# Binder design review: the Fusobacteriales 10 kDa chaperonin

The target was the 10 kDa chaperonin from Fusobacteriales.

Target sequence: MLKPMGDRVLVIQLDYETKTKSGIILNDTTKTEITKAKVVETSNDKENIKKDDIVYFSKYKGEVIKYDEKEYMLVEIKDILAKEQK

Starting minibinder: SEPEEGETEEEREERQYRYSLRMAVERMNDYREARRRFREFVREHGADPNNPEYRELREQMQAAMRNALRSLQTAMEKFPEEFQEYYRQMLALQ

Predicted starting complex, target first:
């Protein structure tokens, strides 16, 4: 598995859910501008973003990378707008 | 990637194909939108490399183009004949 360096995370893009627990429907602008993703690896330099966290970032801030025939994204931690609380 | 429970090999390949297609199309659309925004900005405000908004929009367009090409290339490695037309369409958008 790739190990991100320099305060980065390796993520896999996720689909948006059609509805939330509260019934709030995300508008089309959010779905087209903000990427939802799951963290698969971290740089180990930061404790605030961990493997399996769900994170959100501007879609242009992720760099697409291929590894082991799979598509991932590298994202700098400073560009993460939010993560979901467990 | 990994088989889901009860999934046949054919079902796994179809799921992977649909994911690859969705990513490739989504990133192509991201590039179209970023290119449109950039060209619209330049038409209205000019191409000034010292303007931070010009630089940001240009960077967004360039990032979207790189990501779209990478997603198509990844899809073409597994599904080469299915994605050749999409790749040609992406190159035509430059």

All structures and binding changes here were predicted computationally, not measured.

## R to K at position 27, T to V at position 74

On the binder's first helix, R27 hydrogen-bonded to target Q13, lay against V64 and formed a salt bridge with E71. On its second, T74 touched target K66. Once both were swapped, predicted binding was far looser. The mutant had no reliable placement, and the pairing left the cause open. The starting sequence remained the working design.

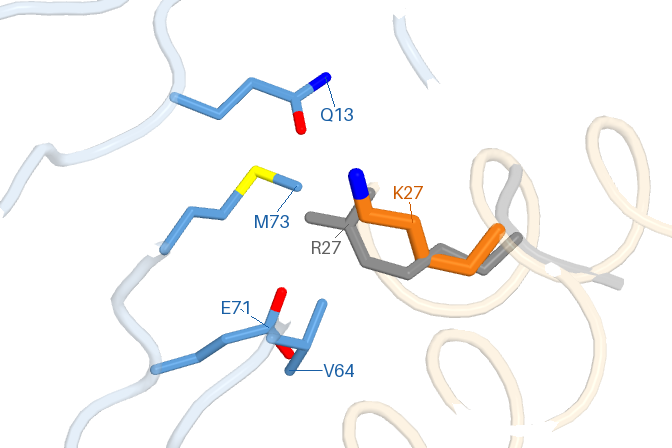
R to K at position 27 on the earlier pose, with the old side chain gray, the new orange, and target Q13, V64 and E71 blue. The close-ups each come from a single predicted structure, whose polar contacts are dashed; a bond that most other predictions lack is treated as absent in the text.

## D to Q at position 30

Binder D30, on the first helix, rested against target K59 in a salt bridge. According to the prediction, the swap made the binder no better or worse at holding the target. Q30 still touched K59, suggesting that the charge pair was dispensable here. D30 stayed.

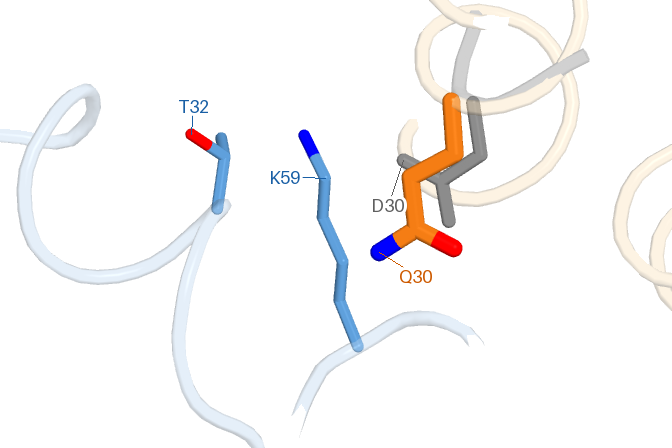
D to Q at position 30, beside target T32 and K59.

## Q to F at position 60

Binder Q60, on the second helix, leaned on target Y60. With phenylalanine there, modelled binding suffered badly, and the swap was dropped. No credible complex emerged; a rigid ring may have fitted less readily than flexible glutamine.

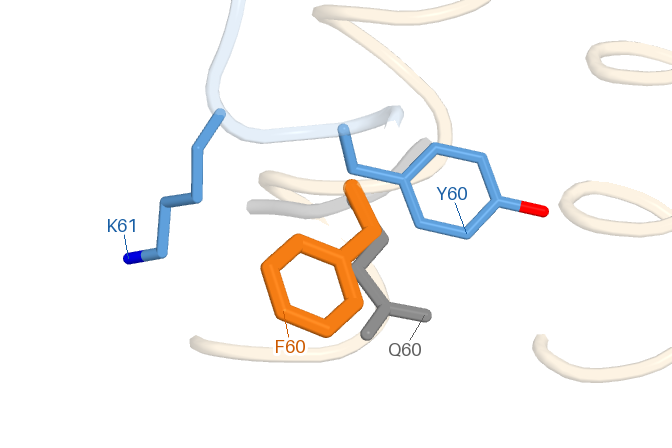
Q to F at position 60, beside target Y60 and K61.

## R to F at position 66

Binder R66, on the second helix, formed a salt bridge with target E63. Predicted affinity fell steeply with the swap, so R66 stayed. The mutant could not be placed with confidence, perhaps because a nonpolar ring made a poor neighbour for that carboxylate.

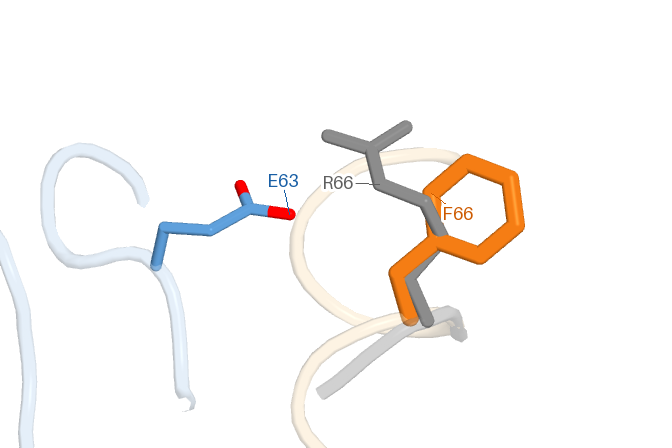
R to F at position 66, overlaid on the earlier pose near target E63.

## S to W at position 20, M to N at position 23

On the binder's first helix, S20 had no lasting contact, while M23 touched target Q13. The mutant was predicted to be a far better binder and became the working design. In a shifted pose, W20 lay against target K70 and E71, and N23 hydrogen-bonded to Y16 and touched E71. Binder Y19 gained target K70 and the E71 backbone, while binder R22 traded its salt bridge with target D15 for contact with Y16. The broader footprint probably helped, though neither swap could be credited alone.

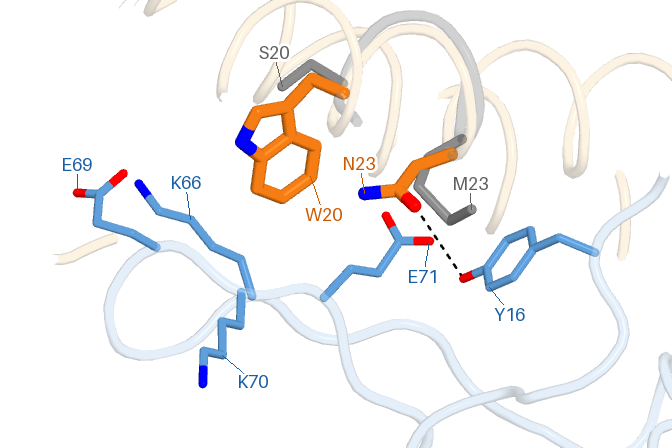
S to W at position 20 and M to N at position 23 near target Y16, K70 and E71, with the old binder overlaid on the new pose.

## T to I at position 74

Binder T74 sat against target K66. Once isoleucine replaced it, the binder was expected to hold about as before. I74 also touched only K66, so the added hydrophobic bulk apparently found no new partner. The swap was not kept.

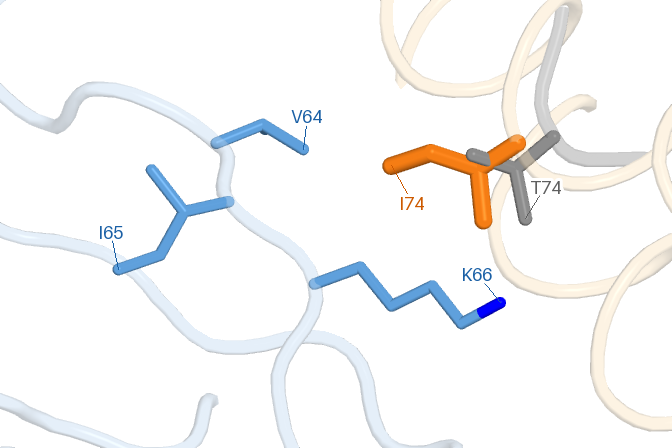
T to I at position 74, beside target V64, I65 and K66.

## R to Q at position 22, N to Y at position 29

On the first helix, binder R22 touched target Y16, and binder N29 hydrogen-bonded to the target's I25 backbone. The prediction made this mutant far worse at holding the target, and it was set aside. It docked differently: Q22 had no lasting partner, while Y29 met target S58, K61, D79 and L81. Those contacts probably reflected a poorer alternative arrangement.

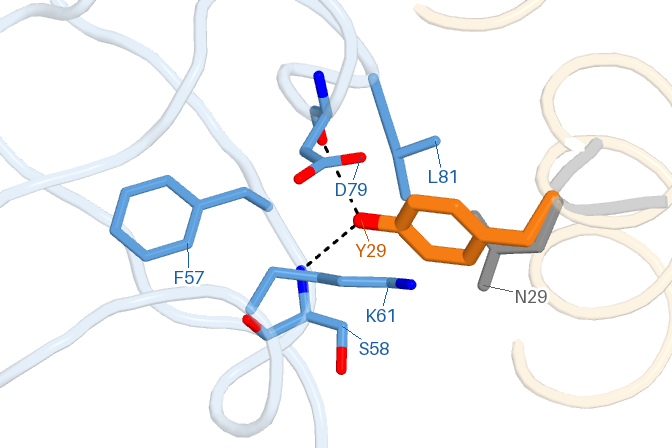
N to Y at position 29 near target S58, K61, D79 and L81, with the old binder overlaid on the new pose.

## R to M at position 27

In the working design, R27 hydrogen-bonded to target Y16 as well as Q13, and still met V64 and E71. With methionine, computed binding suffered heavily, so R27 stayed. No dependable pose remained, plausibly because methionine offered length without the charge or hydrogen-bond donors.

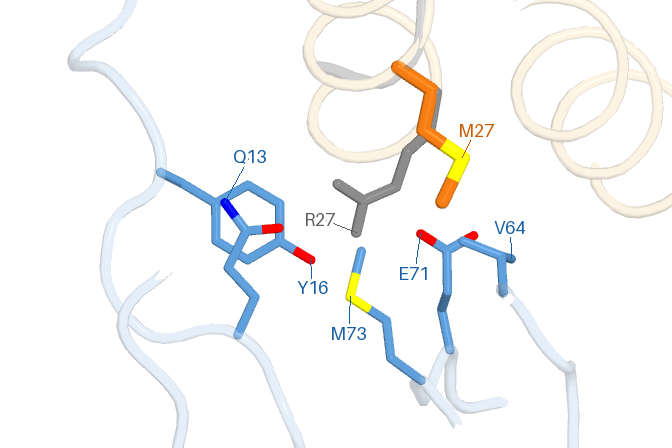
R to M at position 27, overlaid on the earlier pose among target Q13, Y16, V64 and E71.

## E to L at position 33, N to T at position 67

Binder E33, on the first helix, formed a salt bridge with target K59. Binder N67, on the second, touched target V64 and hydrogen-bonded to the backbone of G62 and V64. Predicted affinity dropped sharply, and both swaps were discarded. The mutant found no convincing placement. Leucine's lack of charge, threonine's shorter reach, or both could have been responsible.

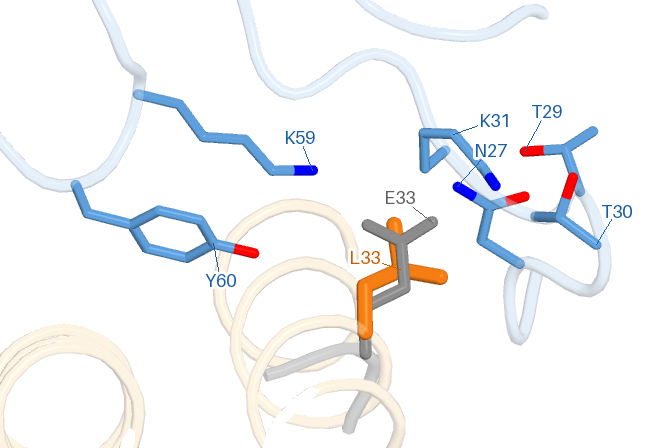
E to L at position 33, overlaid on the earlier pose near target K31, K59 and Y60.

## R to I at position 27, E to S at position 77

Binder R27 linked target Q13, Y16, V64 and E71, whereas E77, on the binder's second helix, only grazed target K66. The mutant was modelled as a far worse binder and was not kept. Its pose was unresolved. Losing the arginine's network seemed the likelier cause, although the swaps were not separated.

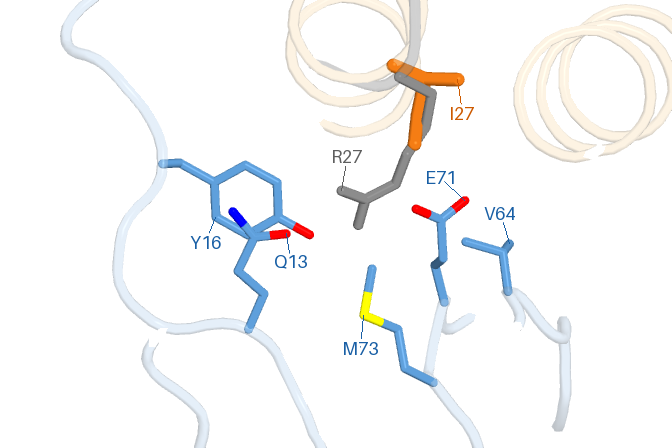
R to I at position 27, overlaid on the earlier pose among target Q13, Y16, V64 and E71.

## A to P at position 64

Binder A64, on the second helix, touched target Y60. Once proline was in place, predicted binding was much as before. P64 kept that contact, so a compact side chain seemed sufficient, despite proline's tendency to strain helices. A64 stayed.

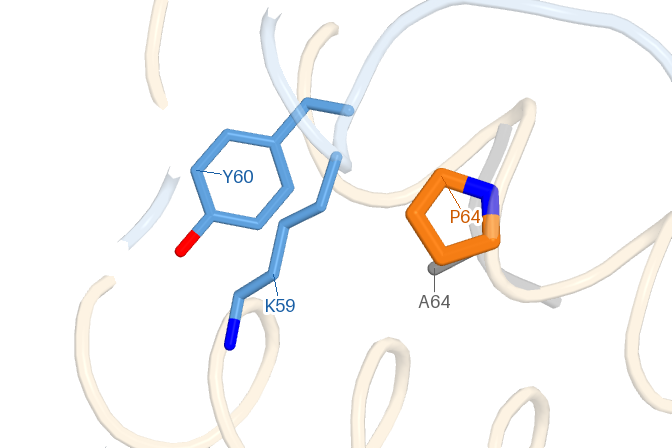
A to P at position 64, beside target K59 and Y60.

## W to Y at position 20

Binder W20 lay against target K70 and E71. According to the prediction, tyrosine made the binder far worse at holding the target, so W20 stayed. Y20 hydrogen-bonded to the target's E69 backbone but lost the packing, suggesting that tryptophan's broad ring mattered more than an added polar contact.

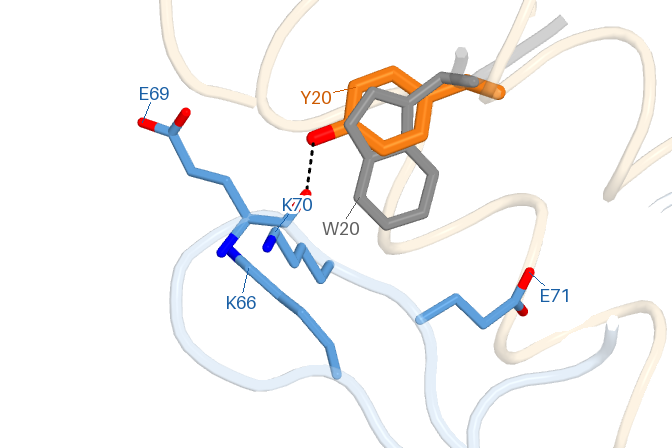
W to Y at position 20, beside target E69, K70 and E71.

## N to Y at position 67, K to R at position 78

Binder N67 held the target backbone at G62 and V64. Further along the second helix, K78 paired with target E69 and sat near the like-charged K66. Modelled binding suffered greatly, and neither swap was kept. No trustworthy complex emerged. Since arginine preserved the charge, the bulky tyrosine was the stronger suspect.

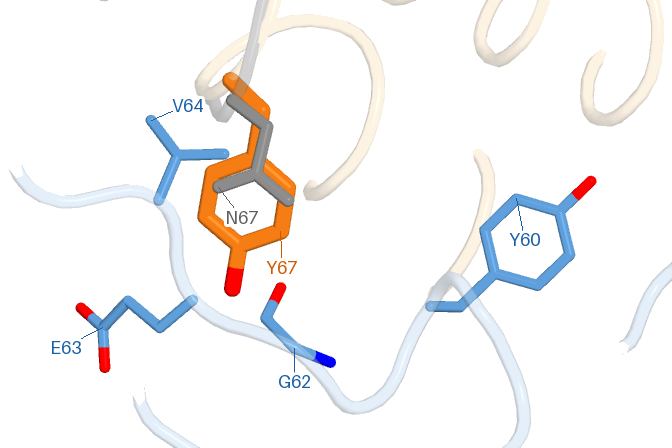
N to Y at position 67, overlaid on the earlier pose near target G62, E63 and V64.

## V to A at position 25, R to L at position 70

The binder's first-helix V25 brushed target I24 and I25. Its second-helix R70 formed a salt bridge with target E63, touched V64 and hydrogen-bonded to that residue's backbone. Predicted affinity worsened, and the mutant was dropped. A25 remained marginal, while L70 touched target V64 and I65 without either polar link. The lost salt bridge may have contributed.

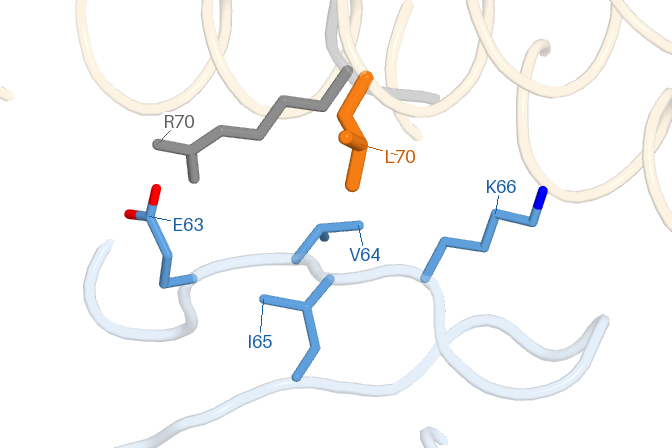
R to L at position 70, beside target E63, V64 and I65.

## W to K at position 20, E to F at position 33

Binder W20 covered target K70 and E71, and binder E33 paired with target K59. The mutant was predicted to be a much poorer binder and was set aside. The pose shifted: K20 hydrogen-bonded to the target's E69 backbone, and F33 only skimmed target E33 and Y60. Binder R22 and N23 both lost target Y16. As with tyrosine, a backbone bond seemed a poor substitute for tryptophan's packing, though F33 may have shared the blame.

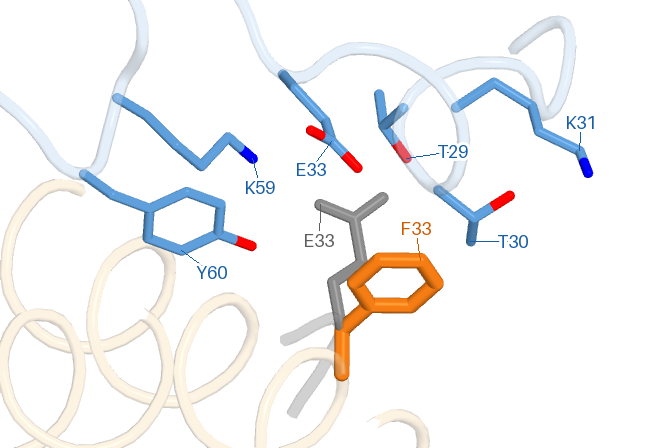
E to F at position 33, near target E33, K59 and Y60.

## R to K at position 27

Binder R27, which engaged target Q13, Y16, V64 and E71, was now swapped for lysine alone. With that change, the binder was expected to hold far more loosely, so R27 stayed. Again no reliable pose appeared. Positive charge was apparently insufficient without arginine's flat guanidinium group, which can bond to several partners at once.

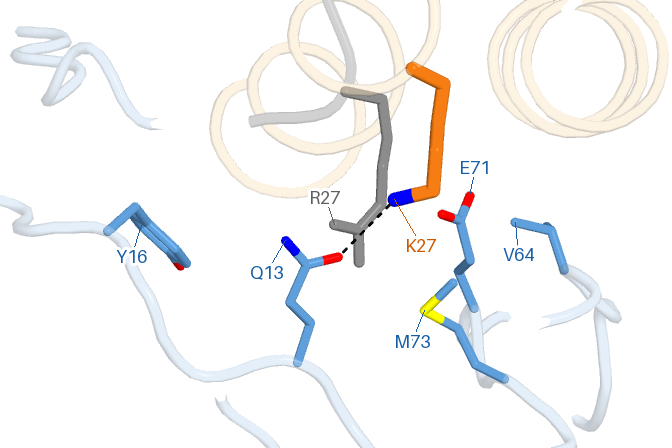
R to K at position 27, among target Q13, Y16, V64 and E71.

## T to W at position 74

Binder T74 touched only target K66. According to the prediction, tryptophan made the binder better at holding the target, and this mutant became the working design. W74 spread across target strand residues V64, I65, K66 and E71, while binder W20 exchanged target K70 for E69. The large ring probably covered surface that threonine and isoleucine could not reach.

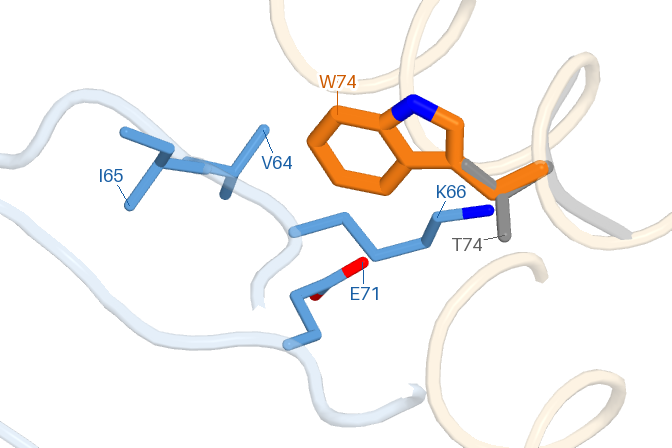
T to W at position 74, beside target V64, I65, K66 and E71.

## N to Y at position 23, D to Q at position 30

Binder N23 hydrogen-bonded to target Y16 and touched E71, and binder D30 paired with target K59. Computed binding suffered severely, and the swaps were not kept. Y23 still touched both partners, but it and binder R27 made no hydrogen bond to Y16. Q30 made only glancing contacts. Because Q30 alone had been neutral in the starting design, tyrosine was the likelier cause.

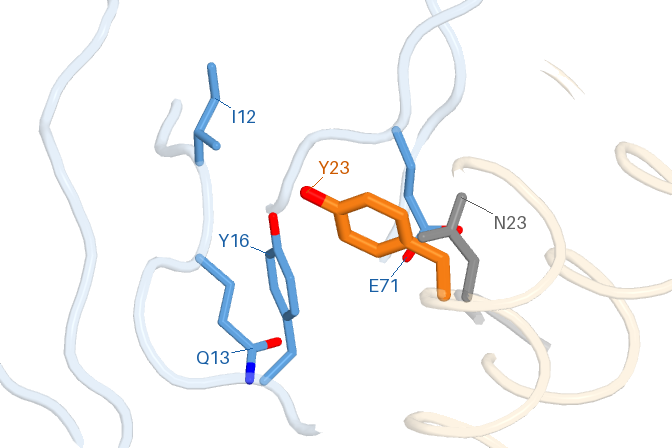
N to Y at position 23, beside target Q13, Y16 and E71.

## R to H at position 18

Binder R18, on the first helix, had no persistent target contact. Predicted affinity was essentially maintained after the swap. H18 also found no lasting partner, consistent with a position outside the interface. R18 stayed.

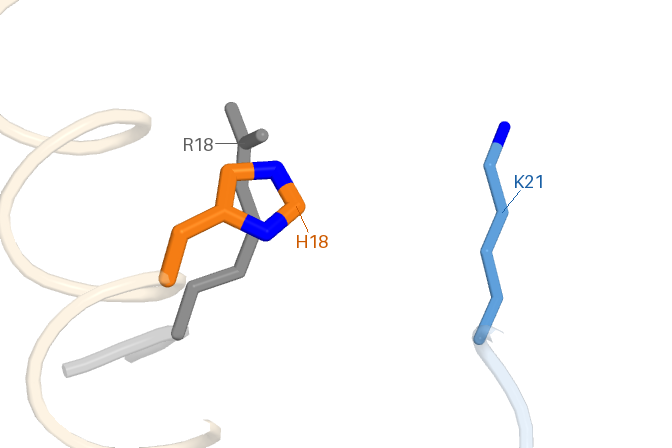
R to H at position 18, near target K21.

## The resulting design and what the target favored

The best design carried S to W at position 20, M to N at position 23 and T to W at position 74. It had a confidently modelled interface and was predicted to bind far better than the start.

Final sequence: SEPEEGETEEEREERQYRYWLRNAVERMNDYREARRRFREFVREHGADPNNPEYRELREQMQAAMRNALRSLQWAMEKFPEEFQEYYRQMLALQ

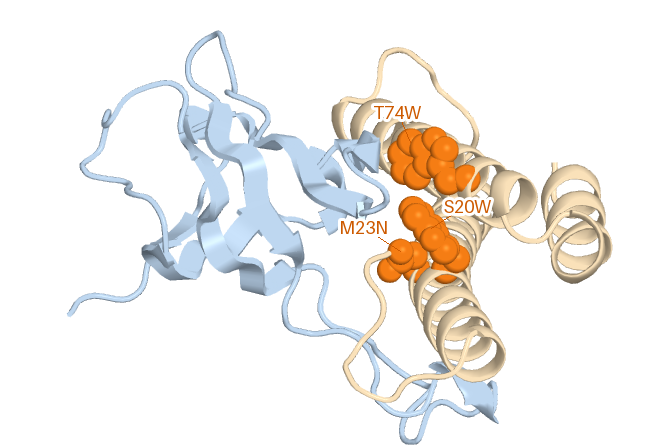
The final complex, with the target pale blue, the binder pale orange and the changed side chains as orange spheres.

The predictions favored tryptophans at binder positions 20 and 74, covering the target surface around K66 and E71. Tyrosine at 20 was far worse, and isoleucine at 74 added nothing over threonine. They also favored a polar core: arginine at 27, linking target Q13, Y16, V64 and E71, and probably a small hydrogen-bonding residue at 23. Every mutant lacking R27 fared far worse, even with lysine.

On the binder's second helix, paired swaps suggested keeping N67 for the target backbone and R70 for target E63. Binder positions 18, 30 and 64 each tolerated the one replacement tried. The predictions disfavored phenylalanine at 60 or 66 and, more tentatively, hydrophobic or aromatic replacements at 23, 33, 67 and 70. Overall, they favored bulk where it reached new surface and left the polar core intact.